The target was a pyridoxamine 5'-phosphate oxidase N-terminal domain-containing protein from Bacillota: MIYLKKKERSNMDKIIEKALEGFEKEIGQDKLMVLATRNKEGVSARTVNIYTYEGCFYFVTEADSNKYEQISKNNSVALSIDAIQIRGIGTLLSHPLSDSNEQIIGYVQSGLPHHFDRYKGDPAMRLIKITPSYASFLSMETGNGYVIDYKNQTAMPIEHKM

The starting design was a 78-residue minibinder: SREEMIREGVEEFKRLFAQLKAETDPAKQAELLSQQGDVALYLLEIGPGDPEFKAQKKAARDYARANGLDADLIDQYI

Computed backbone of the complex, before any changes:
Amino acid sequence: MIYLKKKERSNMDKIIEKALEGFEKEIGQDKLMVLATRNKEGVSARTVNIYTYEGCFYFVTEADSNKYEQISKNNSVALSIDAIQIRGIGTLLSHPLSDSNEQIIGYVQSGLPHHFDRYKGDPAMRLIKITPSYASFLSMETGNGYVIDYKNQTAMPIEHKM
Amino acid sequence: SREEMIREGVEEFKRLFAQLKAETDPAKQAELLSQQGDVALYLLEIGPGDPEFKAQKKAARDYARANGLDADLIDQYI
């Protein structure tokens, strides 16, 4: 019993590692994605530029925007582009250039120098963190991919015949 | 100059807003909002934090909300 549970967990850790590596390659440094947010009336969606850092996803918006207001009241969100689907929780952070975001924005700007300087003069700008609970993707090269359950730390290979 | 480009962009945003306020066709209203969103993105690049731009963008967003229009068209990409 205990030995079999340890072996199953070790095998799953290897599968998840492959899935996360493949997912990182499909997203890249930043990517335009559709962000879905909700309120009592329904669901709204629009395009945002998504940055990645340590397994989470980030974008910038105004504190007065519809998407910011909706996340402040219901933090359940989704992201999608092509064969990529992400579900998760939105967290409202401070201004992108504030000291509390230095590690995140420092990392992103190492590949996009000066990218966030345009927000320096606008105190209404906010960084939003999306912590994934679920993702699915297909490799554009192979047509194979994964479904990832972040809550249970499991991944399942998927294959799409085209 | 850059300041002249900012003023021209704000004037274009205002012209689109005036057209939006006069428009009654929902499809044309959506198109005008989308064009305002494009101008807003341009102004973010050349004149971030400009007070008149910020005021005009807020007014257009508030108008869209009050009239059942899609305010997300103003705030795309950001």
């Amino acid at each position: 019993m205990i030995y079999l549970k340890k072996k199953e967990r070790s095998n799953m850790d290897k599968i998840i590692e492959k899935a996360l590596e493949g997912f990182e390659k499909e997203i890249g440094q930043d990517k335009l994605m559709v962000l879905a947010t909700r309120n009592k009336e329904g669901v709204s969606a629009r395009t945002v530029n998504i940055y990645t850092y340590e397994g989470c996803f980030y974008f910038v918006t105004e504190a007065d925007s519809n998407k910011y207001e909706q996340i402040s009241k219901n933090n359940s969100v989704a992201l999608s582009i092509d064969a990529i689907q992400i579900r998760g929780i939105g967290t409202l952070l401070s201004h992108p250039l504030s000291d509390s975001n230095e590690q995140i924005i420092g990392y992103v700007q190492s590949g996009l120098p000066h990218h966030f300087d345009r927000y320096k003069g606008d105190p209404a700008m906010r960084l939003i963190k999306i912590t994934p609970s679920y993702a699915s993707f297909l490799s554009m090269e192979t047509g194979n991919g994964y479904v990832i359950d972040y809550k249970n730390q499991t991944a399942m290979p998927i294959e799409h015949k085209m | 100059s850059r300041e002249e480009m900012i003023r021209e962009g704000v004037e274009e945003f205002k012209r689109l807003f005036a057209q939006l306020k006069a428009e009654t066709d929902p499809a044309k209203q959506a198109e005008l909002l989308s064009q305002q969103g494009d101008v807003a993105l341009y102004l973010l690049e050349i004149g971030p934090g400009d007070p008149e731009f910020k005021a005009q963008k807020k007014a257009a967003r508030d108008y869209a909300r009050a009239n059942g229009l899609d305010a997300d068209l103003i705030d795309q990409y950001i």

The target site comprised an acidic stretch (Glu62, Asp64), a basic and polar patch (Arg46, Asn66, Lys67), strand residues including Leu32, Thr47 and Val48, and the region from Arg118 to Met125. All structures and binding effects described here were computed, not measured. Each variant was made from the template, meaning the best design up to that point.

The mutations E45P and D72E were predicted to diminish binding greatly. Glu72 preserved the links to target Arg46 and Asn66, but Pro45 gave up a salt bridge to target Arg118 and may have distorted the binder's second helix.

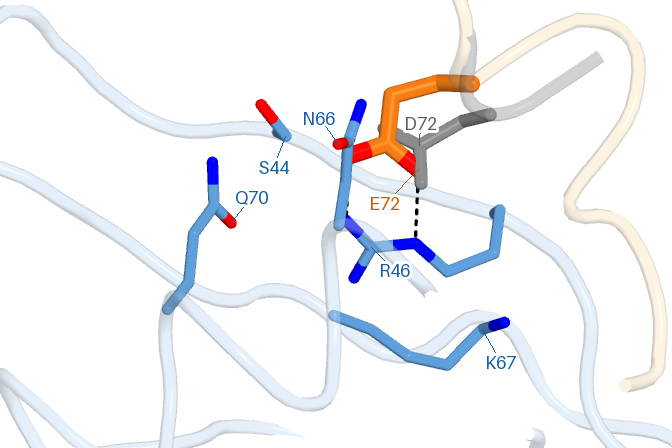
D72E is shown near target Arg46 and Asn66, with the old side chain gray, the new one orange and target residues blue. Throughout, dashed lines are the polar contacts of just the one model drawn; the discussion ignores those that don't recur across predictions.

E45F with R61E made a far poorer predicted binder, which could not be placed reliably on the target. Arg61, in the binder's third helix, had paired with target Glu62 and Asp64, so reversing its charge plausibly caused repulsion.

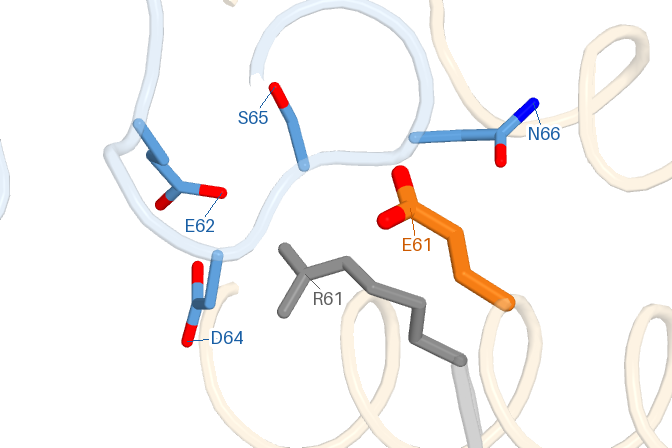
R61E is shown beside target Glu62 and Asp64.

The variant carrying K54R and Y77W was less likely to bind, by the model. Despite keeping its charge, Arg54 lost the salt bridges to target Glu62 and Asp122, while Trp77, in the binder's tail, lost the backbone hydrogen bond to target Thr47.

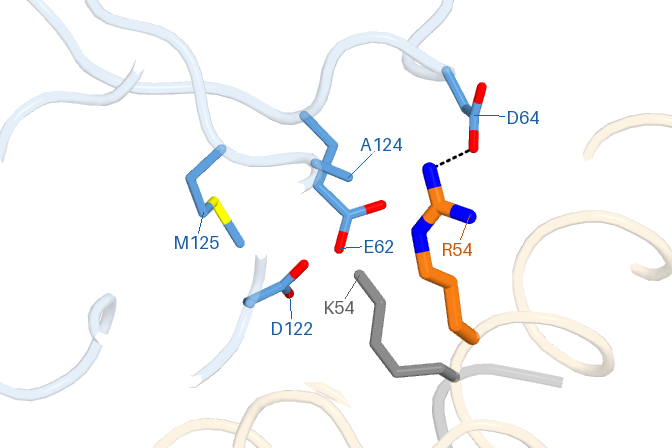
K54R is shown with target Glu62, Asp122 and Ala124.

Combining R61L and D72Q was predicted to diminish binding sharply. No dependable complex emerged, but both mutations neutralized charges that had complemented the target: Arg61 opposite its acidic stretch and Asp72 opposite its Arg46.

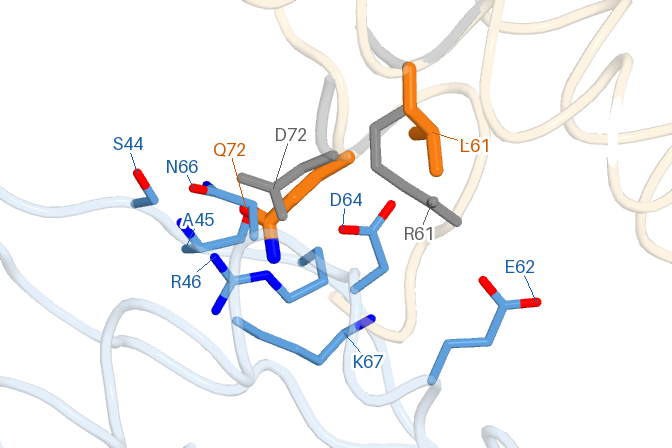
D72Q and R61L are overlaid on the template's pose near target Arg46, Glu62 and Asp64.

R61G with Y77W gave a poorer predicted binder. This time Trp77 retained the bond to target Thr47, whereas Gly61 forfeited the arginine's salt bridges. Binder Lys58 now paired with target Asp64, perhaps compensating in part.

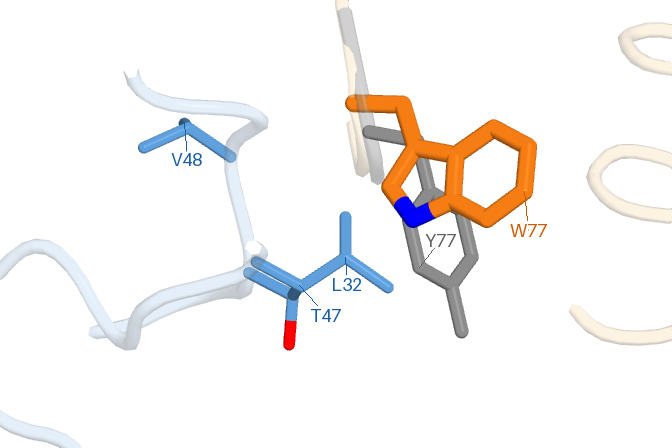
Y77W is shown with target Leu32, Thr47 and Val48.

G49Y and A71S were predicted to boost binding, and both entered the template. Loop residue Tyr49 lay against target Gly121 and Asp122, which glycine had only grazed, while Ser71 came just within reach of target Asn66. The added aromatic surface may have helped, although neither mutation was tested alone.

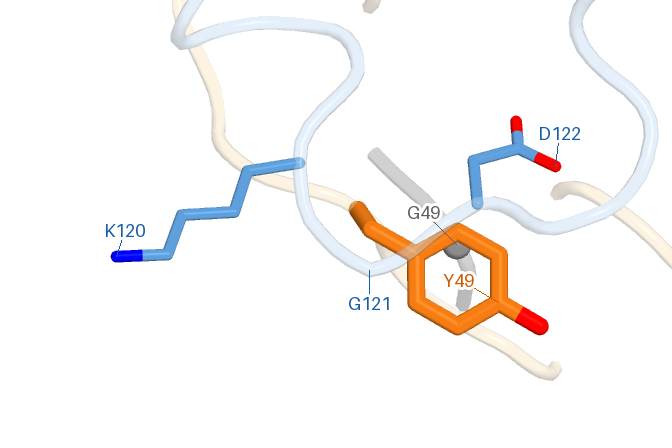
G49Y is shown near target Lys120, Gly121 and Asp122.

With R61N and D75T, the design became much less likely to bind, by the model. Thr75 removed a negative charge near target Glu62 and hydrogen-bonded to target Lys67. Asn61, however, offered only a hydrogen bond to target Glu62, probably a weak substitute for the arginine's salt bridges.

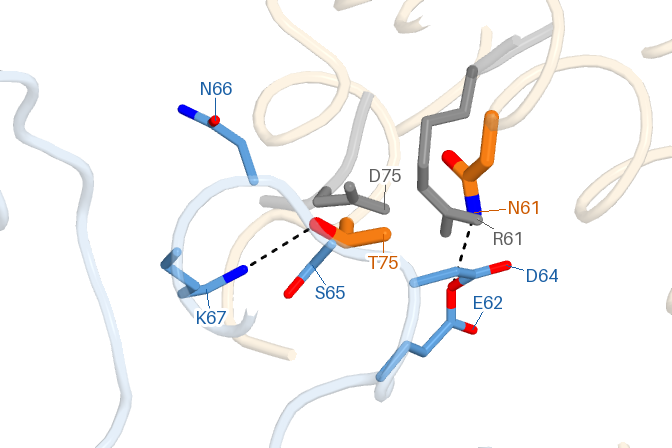
D75T and R61N are shown with target Glu62, Asp64 and Lys67.

Q36M with Q76N yielded a better predicted binder, which became the template. Asn76 hydrogen-bonded to the backbone of target Thr47, which glutamine had scarcely contacted, suggesting that the shorter amide fitted this strand. Position 36 made no stable target contact before or after, leaving any contribution unexplained.

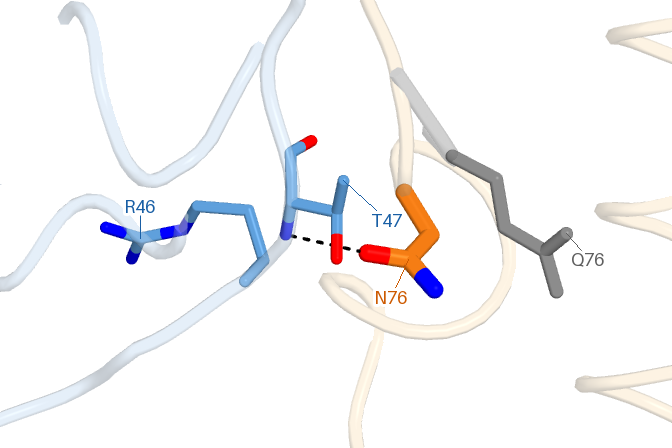
Q76N is shown beside target Arg46 and Thr47.

The pair L44Q and D75T was predicted to diminish binding substantially. Gln44 formed hydrogen bonds to target Arg118 and Tyr119 but no longer packed against the former, and Thr75 lost contact with target Ser65. The new polar bonds may not have repaid the cost of shedding water.

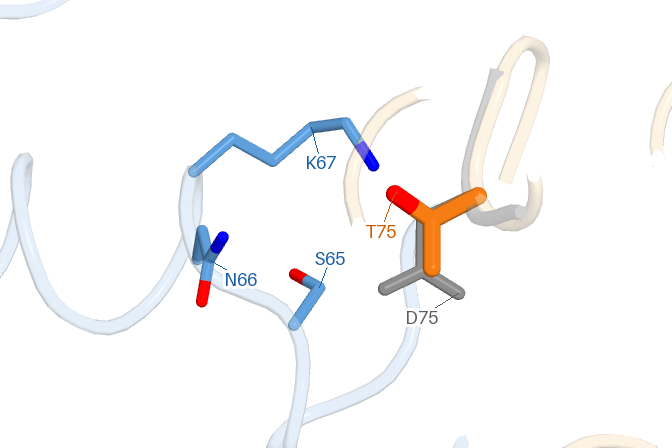
D75T is shown with target Ser65, Asn66 and Lys67.

The P48E and Y77G variant was more likely to bind, by the model, and replaced the template. Glu48 gave up the proline's contact with target Arg118. Gly77 kept the backbone bond to target Thr47 and added one to target Lys67. Binder Leu41 now met target Thr47, and binder Leu44 shifted onto target Leu32 and Thr47. Removing the tyrosine ring from that surface may have made room for the second helix.

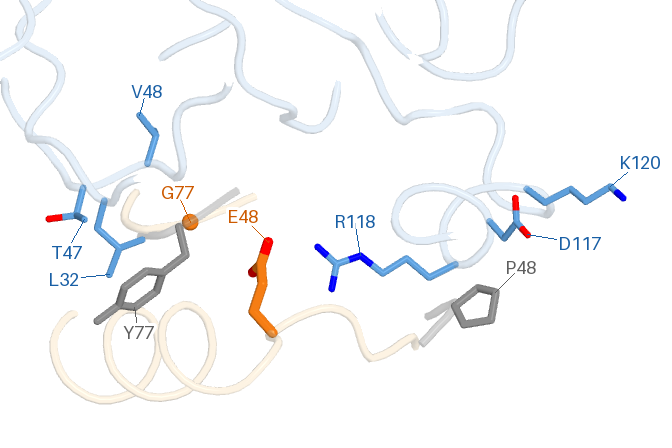
Y77G and P48E are shown with target Leu32, Thr47 and Arg118.

Introducing R61W and D75W produced a far poorer predicted binder, with no trustworthy binding mode. In this template Asp75 formed salt bridges to target Arg46 and Lys67, so the bulky rings removed complementary charge from both the acidic and basic patches.

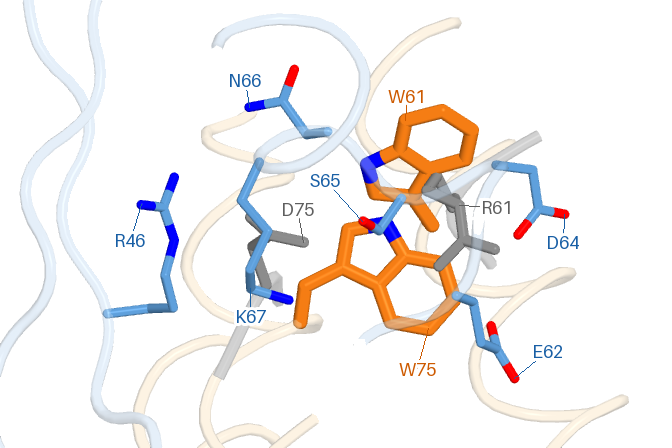
D75W and R61W are shown with target Arg46, Glu62, Asp64 and Lys67.

Y49L together with R61E was predicted to diminish binding severely. Leu49 still rested on target Arg118 and Tyr119 but lacked the tyrosine's hydrogen bond to target Asp122. Glu61 sat close to target Glu62, presumably turning attraction into repulsion.

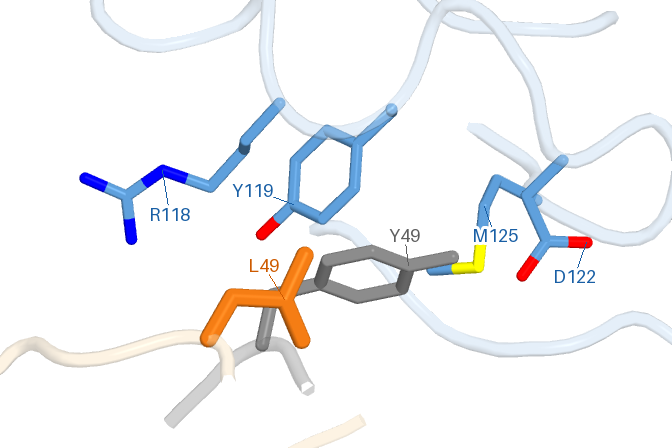
Y49L is shown near target Arg118, Tyr119 and Asp122.

By the model, L41S and G77L left the design far less likely to bind. Ser41 lost contact with target Thr47, and Leu77 covered target Thr47 and Val48 as binder Leu44 left them. This suggested that the tail and second helix competed for one surface.

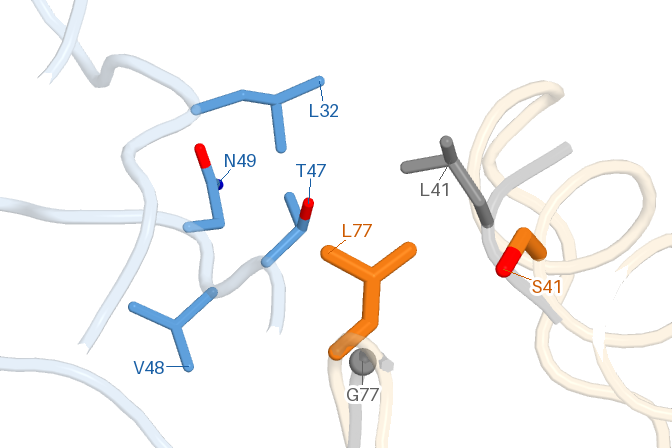
G77L and L41S are shown with target Leu32, Thr47 and Val48.

R61Y with D75Q was a much poorer predicted binder, and its position on the target was uncertain. Both replacements could hydrogen-bond, but neither carried the charge needed for the template's salt bridges.

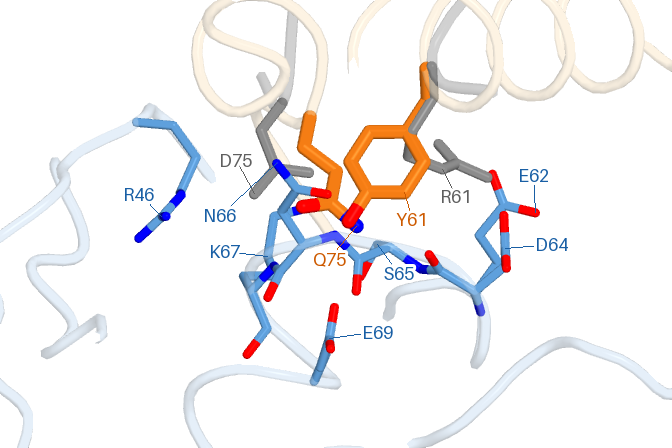
D75Q and R61Y are overlaid on the template's pose near target Arg46, Glu62, Asp64 and Lys67.

Together, L44K and G77N were predicted to diminish binding greatly. Lys44 moved from the leucine's strand contacts to target Tyr119, while Asn77 settled on target Thr47 and binder Leu41 lost it. Charge at a largely nonpolar contact and renewed crowding could both have contributed.

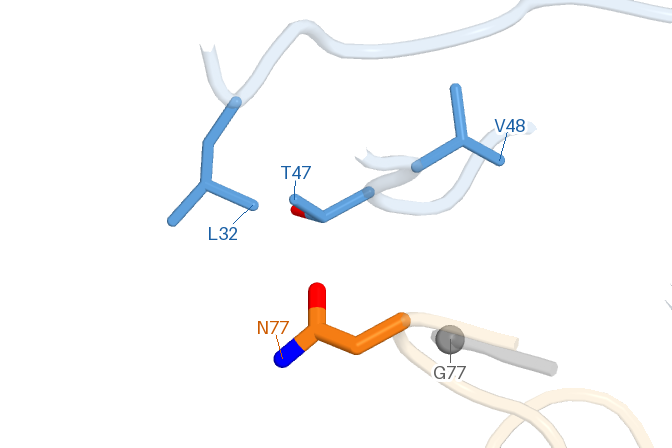
G77N is shown beside target Leu32, Thr47 and Val48.

Pairing L44K with I78T made binding less likely, by the model. Lys44 now lay near the like-charged target Arg118. Thr78 preserved the terminal backbone bonds and packing against target Val60, Thr61 and Met125, but the smaller side chain no longer reached target Tyr119.

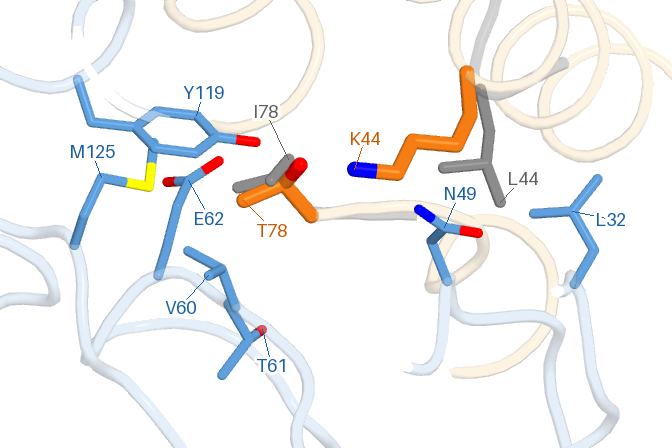
I78T and L44K are shown with target Asn49, Val60, Tyr119 and Met125.

L44M and R61I resulted in a far poorer predicted binder. Met44 kept target Val48 but exchanged target Leu32 and Thr47 for Asn49. Ile61 merely brushed target Asn66, and binder Arg65 also lost its salt bridge to target Asp64, probably loosening the hold on the acidic stretch.

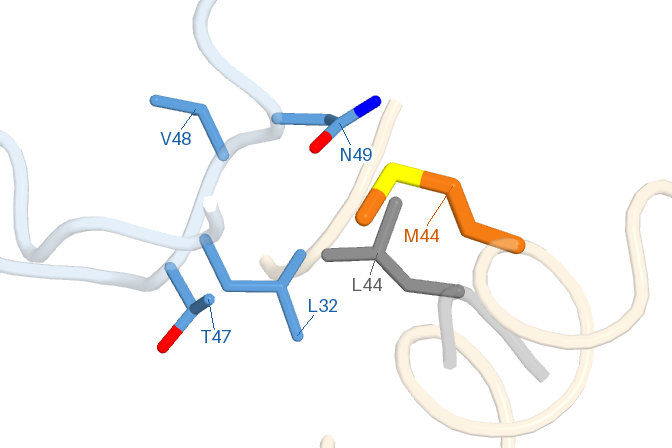
L44M is shown with target Leu32, Thr47, Val48 and Asn49.

The best design overall, a far better predicted binder than the start, had a confidently modelled interface and carried Q36M, P48E, G49Y, A71S, Q76N and Y77G: SREEMIREGVEEFKRLFAQLKAETDPAKQAELLSQMGDVALYLLEIGEYDPEFKAQKKAARDYARANGLDSDLIDNGI

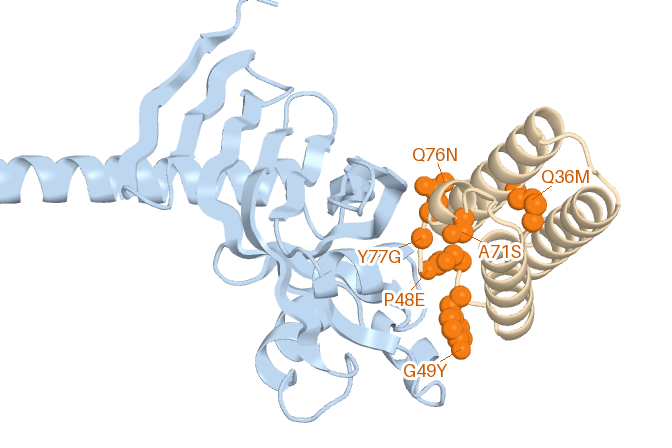
The whole final complex is shown with the target pale blue, the binder pale orange and side chains that differ from the start as orange spheres.

Because mutations came in pairs, individual preferences remained inferences. The predictions favored a binder that matched both charged patches, with Arg61, supported by Lys54, Lys58 and Arg65, facing target Glu62 and Asp64, and binder Asp72 and Asp75 facing the patch around target Arg46 and Lys67. Every variant lacking Arg61 fared worse.

They also favored leucines at binder positions 41 and 44 against the target strands, and a tyrosine at 49 able both to pack and to hydrogen-bond near target Asp122. The preferred tail had a short amide at 76, glycine at 77 bonded to the backbone of target Thr47, and a hydrophobic isoleucine at 78 against target Val60, Tyr119 and Met125. By the model, the changes to avoid were neutralizing or reversing the paired charges, putting proline in the second helix or polar residues in place of its interface leucines, and restoring a side chain at position 77.